The target is a C-type lectin domain-containing protein from the lizard subfamily Lacertinae, possibly just one domain of it, and the starting design is a 94-residue minibinder.

Target sequence: MMPRPWFSPGRTFQDQKGDCRTPYLVSQKMGFVTYFSLCLLGILVSSPAKATCPNGWLENQGNCYAYIEKMMTWADAEVDCQSYGRGVHLASILNQKECSIVAKYILAQQKTRTDVWIGLYDPLQNRKWKWADNSPFNFASWNANQPGLFVPVANKFCVELREQKDFEKWDAVTCKEKNAFVCKQSP

Starting binder sequence: GKEVTVKDTAPYKGKDVDVTVTVKNYDKDSADVDVKADGKTFDLHLDRRTNNPARIKRDDGSSVKTWKQDDNVVGVKIRPDPDAPTFNAGIKLN

Computed backbone of the complex, before any changes:
């Protein structure tokens, strides 16, 4: 057994359970490097993902989703989402599979058919879309002729899922419209 | 009385869809909203306290949704055809 740096049961280098004193740490400086690498890897591996969703929320691929049938502006909906806990925002949709799952979830939950807010918005009004949760924007499911400037009022800086497209297609609309919304919690 | 009328057109399948919106009998909380779209007529009453947004959806898939954004602005969303581009407007009141 190495006398130190820390593998004795005595705590010093190694007092906590699961500290790095095990792998051992090892030869003179050369083993030391290997030992720390194994310890760091073990720490990373031992951290279980446990996005336990709040009761009644949909769980999918480590994320939690809630359909909220309150009719709110985009800004008020984002504030309401954040009130449910840390890391909760209006939902990002980052690929086609997530798009389909969220759409089916809304169809199953919705009591009054209406369009639904998601977390996509244009904060600088320059057509550079952002997710409220700061996820990268590299997937979109725009409806036909979207997000263009088709309507006469140039206030289309927030994004809704279209009820008439079974929530699989996105429109840019005024952020002041009142809609139901989906919240998402990511780990 | 007080009223505001907005007209617009939107291209769809090689023709224009005409929309006319009239907002009347309004105050800081409420309004009557009349919509004529593609030969269809919709009459809505909205009230910020009890019925905001107000909406009509018909069997042919046409629909109108309207809401009071603030004391001086009424929002409207019109789908005269469920597959056409949607008319969206914020209408300033006098």
């Amino acid at each position: 057994m190495m006398p130190r740096p820390w593998f004795s049961p005595g705590r010093t280098f190694q007092d906590q359970k699961g500290d790095c004193r095990t792998p051992y740490l090892v030869s003179q400086k050369m083993g030391f490097v290997t030992y720390f690498s194994l310890c760091l890897l073990g720490i990373l591996v031992s951290s279980p993902a446990k996005a336990t969703c709040p009761n009644g929320w949909l769980e999918n691929q480590g994320n939690c989703y809630a359909y909220i049938e309150k009719m709110m502006t985009w800004a008020d909906a984002e504030v309401d989402c954040q009130s449910y806990g840390r890391g909760v925002h209006l939902a990002s949709i980052l690929n086609q599979k997530e798009c389909s799952i969220v759409a089916k979830y809304i169809l199953a939950q919705q009591k009054t058919r209406t369009d639904v807010w998601i977390g996509l918005y244009d904060p600088l009004q320059n057509r550079k879309w952002k997710w409220a949760d700061n996820s990268p924007f590299n997937f979109a499911s725009w409806n036909a002729n979207q997000p263009g400037l088709f309507v006469p009022v140039a206030n289309k800086f927030c994004v809704e899922l279209r009820e008439q497209k079974d929530f699989e297609k996105w429109d840019a609309v005024t952020c002041k419209e009142k809609n139901a919304f989906v919240c998402k919690q990511s780990p | 009385g007080k009223e505001v009328t907005v007209k617009d057109t939107a291209p769809y399948k090689g023709k224009d869809v005409d929309v006319t919106v009239t907002v009347k009998n309004y105050d800081k909380d409420s309004a009557d909203v009349d919509v004529k779209a593609d030969g269809k007529t919709f009459d809505l009453h909205l009230d910020r306290r009890t019925n905001n947004p107000a909406r009509i959806k018909r069997d042919d898939g046409s629909s109108v949704k309207t809401w009071k954004q603030d004391d001086n602005v009424v929002g409207v969303k019109i789908r005269p055809d469920p597959d056409a581009p949607t008319f969206n407007a914020g209408i300033k009141l006098n």

The binder lays several strands across a highly charged patch. Its Lys57, Lys65, Lys77 and Arg79 form salt bridges with the target's Asp115, Glu160, Glu163 and Glu177, and its Asp83 pairs with target Lys165. Binder Trp67 lies against target Thr174, Lys176 and Glu177, while binder Pro53 rests on target Met71.

All structures and binding effects here are computed, and none is measured. Each step makes one or more replacements in the template, meaning the best binder so far, and is compared with it.

Q: Binder Pro85, in a loop, only grazes target Phe150. Is the Pro85 to Lys variant predicted to be a stronger or weaker binder than the template?

A: Weaker, and it cannot be placed reliably on the target. So slight a contact explains little, though proline's rigid ring may help shape the loop.

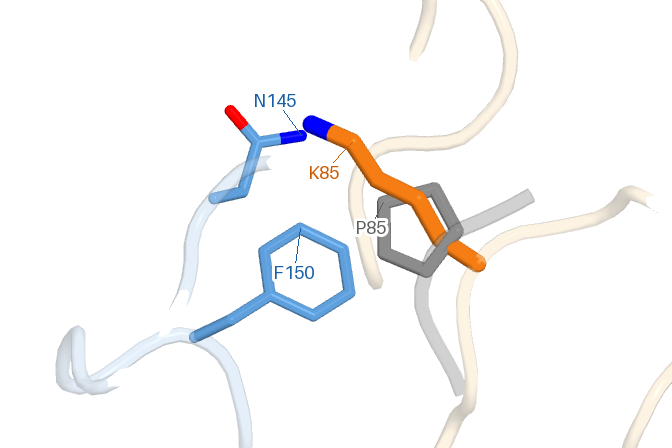
Pro85 to Lys, overlaid on the template's pose near target Asn145 and Phe150, with the old side chain gray, the new one orange and target residues blue. Here and below, any dashes link polar atoms that lie close in one sampled model; the discussion ignores those that don't recur across predictions.

Q: Loop residue Pro53 of the binder rests on target Met71. Does Pro53 to Met leave the target bound more firmly in the model?

A: No, less firmly, with no dependable binding arrangement. Methionine is also nonpolar, so proline's compact shape or backbone restraint may be what counts.

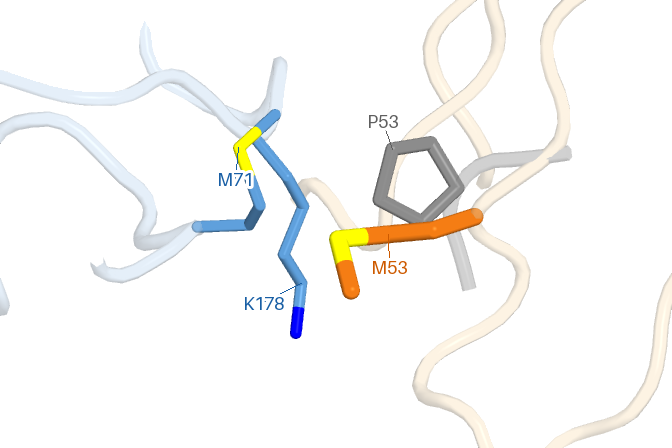
Pro53 to Met, overlaid on the template's pose beside target Met71 and Lys178.

Q: From its strand, binder Lys77 forms salt bridges with target Asp115, Glu160 and Glu177. Will Lys77 to Ile let the binder engage the target more strongly?

A: No, less strongly by prediction, and the placement becomes uncertain. Isoleucine probably leaves this acidic cluster short of a positive partner.

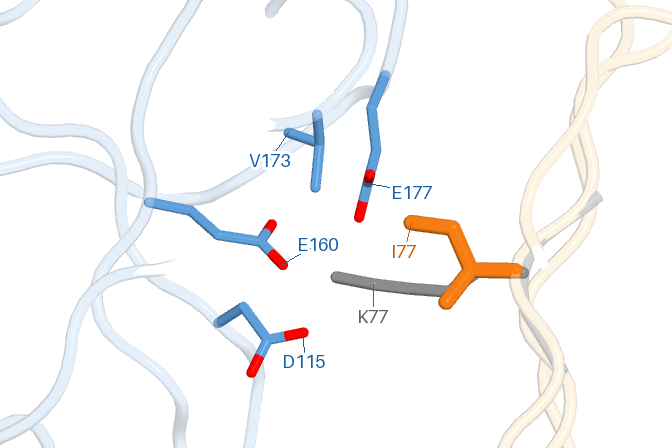
Lys77 to Ile, overlaid on the template's pose among target Asp115, Glu160, Val173 and Glu177.

Q: The binder's strand residues Asp8 and Phe87 have no lasting target contact, and its loop residue Asn52 brushes target Lys178. Is a variant with Asp8 to Arg, Asn52 to Tyr and Phe87 to Tyr worth synthesizing for tighter binding?

A: No, it is predicted to bind worse, and no clear docking emerges. The contacts do not explain this, and no single replacement can be blamed.

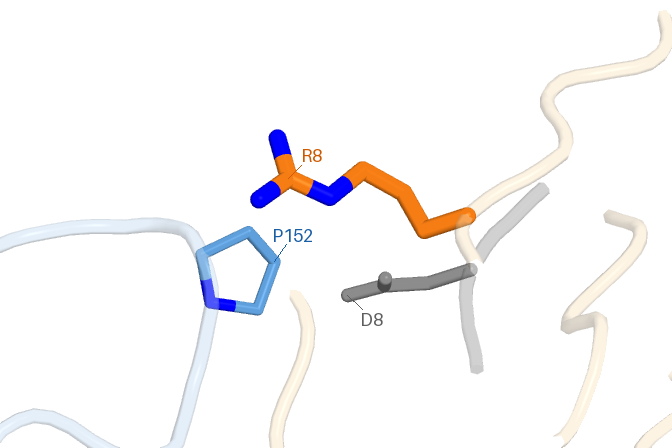
Asp8 to Arg, overlaid on the template's pose near target Pro152.

Q: On neighboring binder strands, Gln69 leans on target Lys176, while Arg79 pairs with target Asp115 and lies against the like-charged target Arg162. Are Gln69 to Glu and Arg79 to Ser together expected to enhance or reduce affinity?

A: They are expected to reduce it, and the modelled complex is unreliable. Serine cannot keep arginine's salt bridge, a plausible cost, although this step does not separate the two replacements.

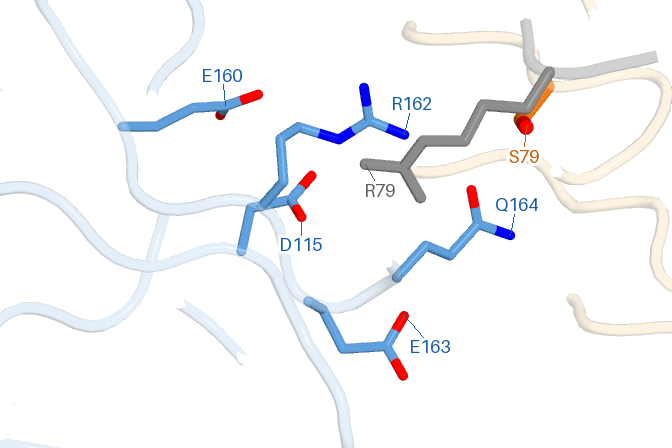
Arg79 to Ser, overlaid on the template's pose with target Asp115, Glu160, Arg162, Glu163 and Gln164.

Q: Binder Lys65, on a strand, pairs with target Glu177 and hydrogen-bonds to the target's Asn179 and Lys178 backbone. Is predicted binding lower or higher after Lys65 to Met?

A: Lower, with the binder's position left in doubt. Methionine has similar reach but lacks the charged amino group that presumably serves all three partners.

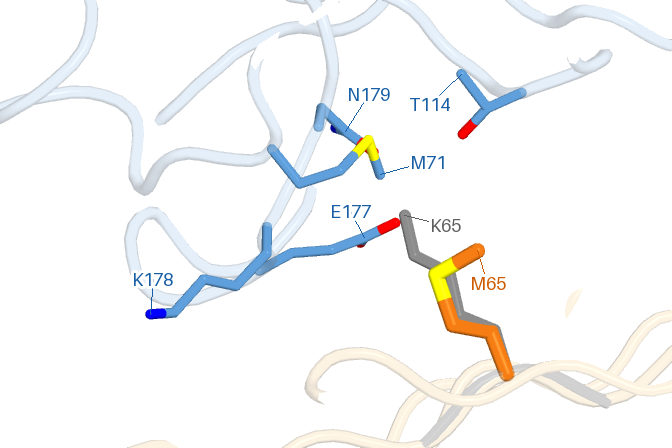
Lys65 to Met, overlaid on the template's pose near target Glu177, Lys178 and Asn179.

Q: Binder Trp67 covers target Thr174, Lys176 and Glu177 and hydrogen-bonds to the Lys176 backbone. The binder's loop residue Thr86 skims target Val151, Arg162 and Asp171, and its strand residue Ala89 has no regular partner. Do Trp67 to His, Thr86 to Ile and Ala89 to Leu give a stronger or weaker predicted binder?

A: Weaker, without a trustworthy fit. Histidine's smaller ring may cover too little of the target, though the other replacements could contribute.

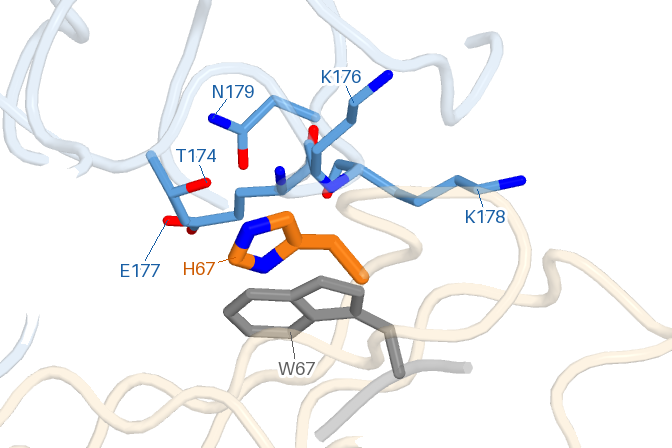
Trp67 to His, overlaid on the template's pose against target Thr174, Lys176 and Glu177.

Q: Binder Lys65 and Lys77 share target Glu177, alongside their other polar partners. Do Lys65 to Arg and Lys77 to Tyr leave the target bound more firmly in the model?

A: No, less firmly, and the docking is uncertain. Tyrosine removes the charge at 77, as isoleucine did, which may be explanation enough. Arginine at 65 cannot be judged separately.

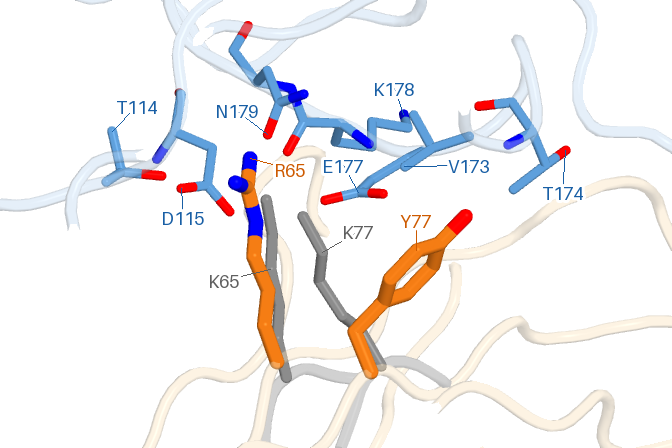
Lys77 to Tyr and Lys65 to Arg, overlaid on the template's pose near target Asp115, Glu177 and Asn179.

Q: Binder Asn51 sits in a loop with no consistent target contact. Will Asn51 to Asp let the binder engage the target more strongly?

A: Yes, more strongly by prediction, and this variant becomes the template. Asp51 has no regular partner either, but the binder shifts and its Asn88 settles against target Thr174. The benefit seems indirect, and its cause is unclear.

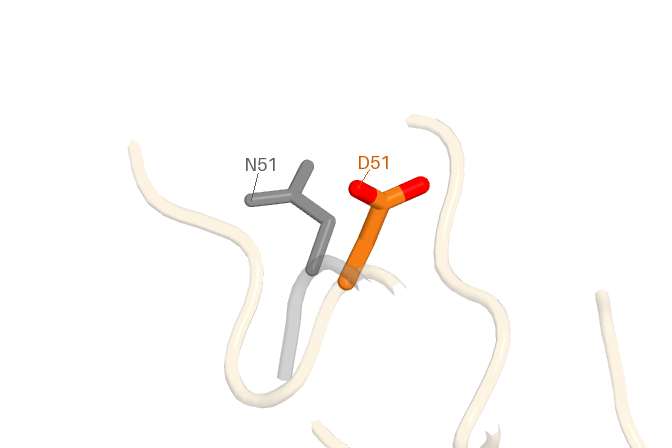
Asn51 to Asp, with no target residue close enough to be drawn.

Q: Among the binder's strand residues, Asp43 has no stable target contact, Arg55 grazes target Met71, Thr112, Arg113 and Thr114, and Gln69 leans on target Lys176. Is a variant with Asp43 to Ser, Arg55 to Glu and Gln69 to Glu worth synthesizing for tighter binding?

A: Yes, likely worth it: predicted binding improves, and all three join the template. Ser43 remains unengaged, Glu55 just brushes target Thr114, and Glu69 still leans on target Lys176. Binder Pro53 also gains contact with target Lys178.

Glutamates may suit the neighborhood of target Arg113 and Lys176, though neither forms a salt bridge and the credit cannot be divided. Since Glu69 is tolerated here, Arg79 to Ser looks the likelier cause of the earlier loss.

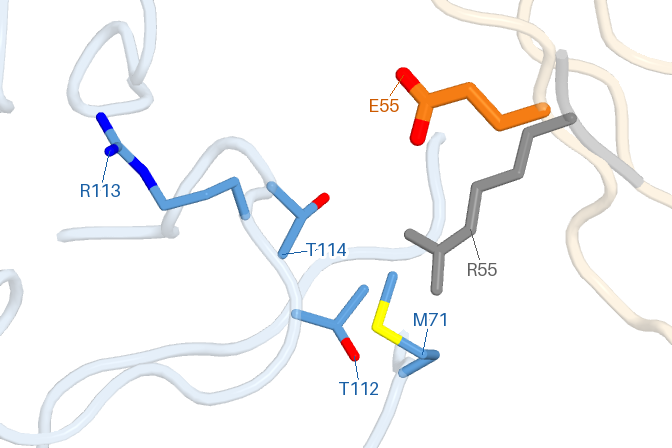
Arg55 to Glu beside target Met71, Thr112, Arg113 and Thr114.

Q: On one binder strand, Asn88 rests on target Thr174 and Gly90 has no lasting contact. Are Asn88 to Leu and Gly90 to Ser expected to enhance or reduce affinity?

A: They are expected to enhance it greatly, and both enter the template. Leu88 fits against target Val173 and Ser90 hydrogen-bonds to target Asn155, while binder Trp67 loses touch with target Thr174. Leucine offers valine a matching nonpolar surface, and serine supplies a hydroxyl that glycine lacks. Either or both may drive the gain.

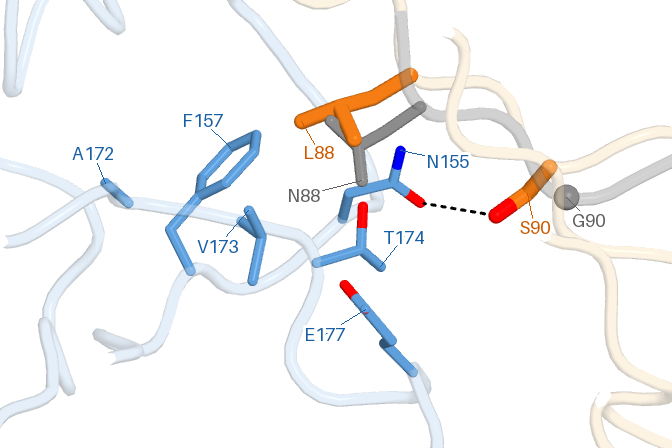
Asn88 to Leu and Gly90 to Ser with target Asn155, Phe157, Val173 and Thr174.

Q: Binder Lys57, on a strand, pairs with target Glu163 and now hydrogen-bonds to the target's Arg113 backbone. Binder Lys77 faces the acidic cluster, and binder Leu88 covers target Val173. Is predicted binding lower or higher after Lys57 to Arg, Lys77 to Glu and Leu88 to Gly?

A: Much lower, and no convincing complex emerges. Glu77 would face three like charges and Gly88 has no side chain to cover the valine. Either could hide whatever Arg57 does.

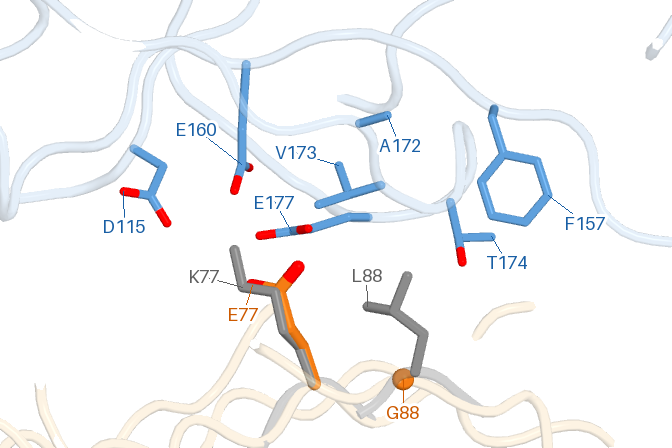
Leu88 to Gly and Lys77 to Glu, overlaid on the template's pose near target Asp115, Glu160, Val173 and Glu177.

Q: Binder Pro53 touches target Met71 and Lys178, and binder Lys57 links target Arg113 and Glu163. Do Pro53 to Gln and Lys57 to Ser give a stronger or weaker predicted binder?

A: Far weaker, with no reliable placement. The loop loses its proline, and serine is probably too short for lysine's partners and lacks its charge. Their separate costs are unknown.

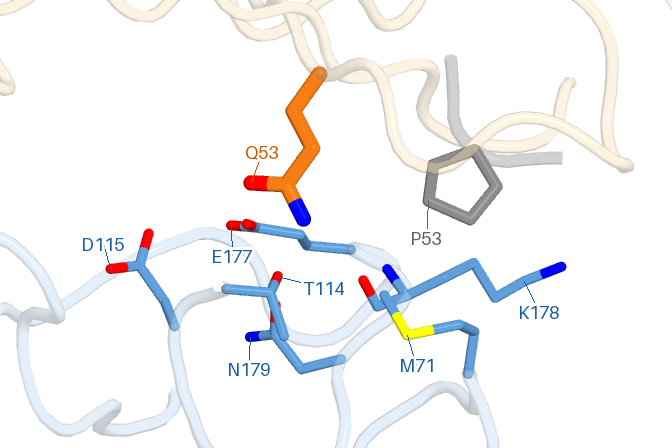
Pro53 to Gln, overlaid on the template's pose near target Met71 and Lys178.

Q: Binder Lys57 holds target Glu163 and the Arg113 backbone, while binder Leu88 lies on target Val173. Do Lys57 to Gln and Leu88 to Asp leave the target bound more firmly in the model?

A: No, much less firmly. Gln57 merely skims the target around Arg113 and Glu163, and Asp88 only grazes target Lys156, Val173 and Thr174. Binder Ser90 loses its hydrogen bond, and binder Glu55 nears the like-charged target Asp115.

Binder Trp67 regains target Thr174, and binder Thr86 adds a backbone hydrogen bond to target Lys156. These apparently cannot offset losing a salt bridge and setting a charge beside a nonpolar patch.

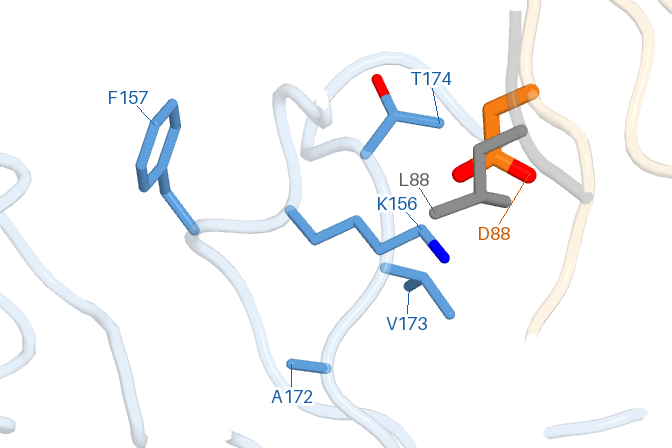
Leu88 to Asp near target Lys156, Phe157, Val173 and Thr174.

Q: Binder Glu55 brushes target Thr114, binder Lys77 pairs with three target acids, and binder Thr86 skims target Arg162 and Asp171. Will Glu55 to Arg, Lys77 to Gly and Thr86 to Leu let the binder engage the target more strongly?

A: No, far less strongly by prediction. The binder shifts, and its Arg55 meets target Met71 and hydrogen-bonds to the target's Lys178 backbone. Leu86 touches target Val173 and makes a backbone hydrogen bond to target Lys156, while binder Lys65 picks up target Asp115.

However, Gly77 holds nothing, binder Pro53 loses both partners and binder Lys57 loses its backbone hydrogen bond. The missing charge at 77 is a likely cause, consistent with every other replacement there.

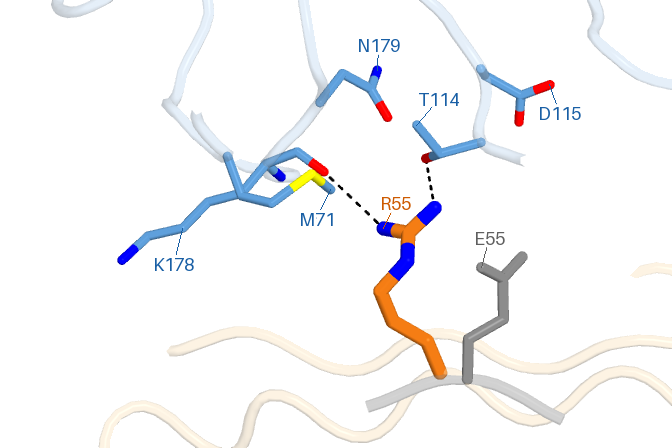
Glu55 to Arg with target Met71, Thr114, Asp115, Lys178 and Asn179.

Q: Binder Lys57 links target Arg113 and Glu163, and the binder's strand residue Lys68 grazes target Lys178. Its loop residue Pro82 has a backbone hydrogen bond with target Arg162. Is a variant with Lys57 to Gln, Lys68 to Pro and Pro82 to Asp worth synthesizing for tighter binding?

A: No, it is predicted to bind much worse. Gln57 just rests on target Gln164, and Pro68 still grazes target Lys178. Asp82 gains salt bridges with target Arg162 and Lys165 and a backbone hydrogen bond to target Asn143, while binder Asp51 pairs with target Lys178.

Yet the binder loses its Arg79 bridge to target Asp115, its Gly61 backbone bond to target Gln164 and its Leu88 contact with target Val173. The new pairs seem poor compensation for these and the Lys57 bridge, and proline may also distort the strand.

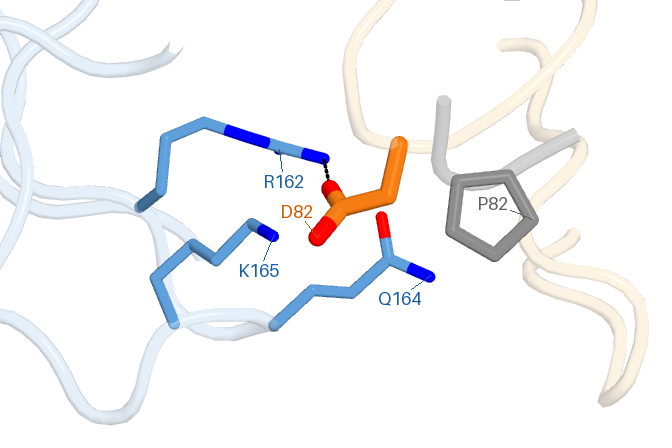
Pro82 to Asp beside target Arg162, Gln164 and Lys165.

Q: Binder Pro53 lies against target Met71 and Lys178. Is Pro53 to Lys expected to enhance or reduce affinity?

A: It is expected to reduce it greatly, and the binder's position becomes uncertain. Repulsion from target Lys178 may contribute, but neutral methionine also lost ground here, which points to the loss of proline itself.

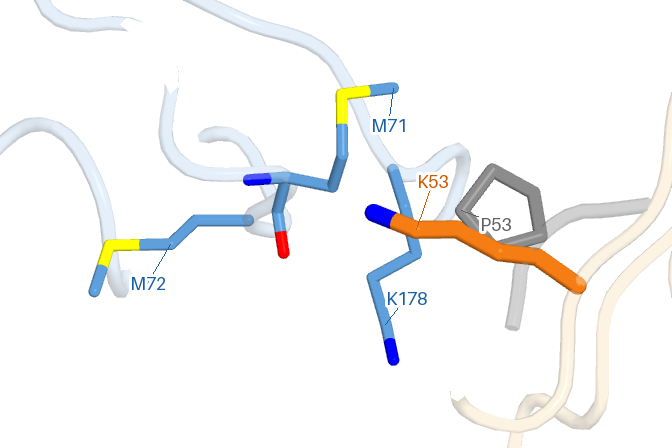
Pro53 to Lys, overlaid on the template's pose near target Met71, Met72 and Lys178.

The best design overall carries Asp43 to Ser, Asn51 to Asp, Arg55 to Glu, Gln69 to Glu, Asn88 to Leu and Gly90 to Ser. It is predicted to bind far better than the starting design, with a confidently modelled interface.

Final binder sequence: GKEVTVKDTAPYKGKDVDVTVTVKNYDKDSADVDVKADGKTFSLHLDRRTDNPAEIKRDDGSSVKTWKEDDNVVGVKIRPDPDAPTFLASIKLN

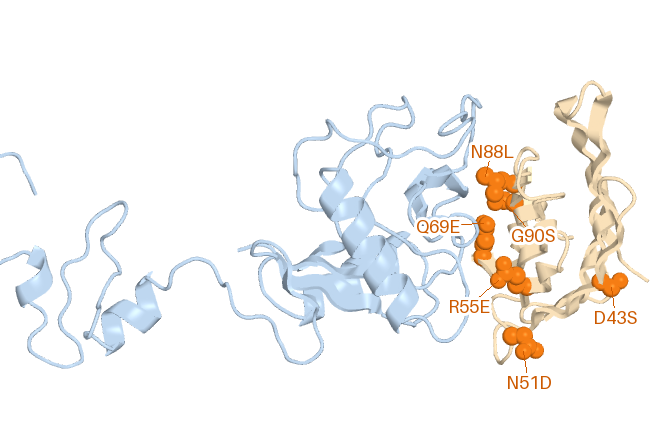
The whole final complex, with the target pale blue, the binder pale orange and the side chains that differ from the start as orange spheres.

For this target, the predictions favor long, positively charged side chains facing its acids. Binder Lys77 serves target Asp115, Glu160 and Glu177, and binder Lys65 serves target Glu177 and the polar groups just beyond it. Each has support from a single replacement. Binder Lys57, facing target Glu163, and Arg79, which ends up paired with target Asp115, Glu160 and Asp171, also look important, though they were only replaced in combinations.

Around these, the predictions favor proline at binder position 53 against target Met71, and probably a broad aromatic ring at 67 over target Lys176 and Glu177. They also favor the pairing of a nonpolar leucine at 88, on target Val173, with a small hydrogen-bonding serine at 90, by target Asn155. Acidic residues are accommodated at the binder's peripheral positions 51, 55 and 69.

The predictions argue against removing or reversing the central positive charges, replacing Pro53, putting glycine or an acid at 88, and accepting new peripheral contacts at the expense of the central ones.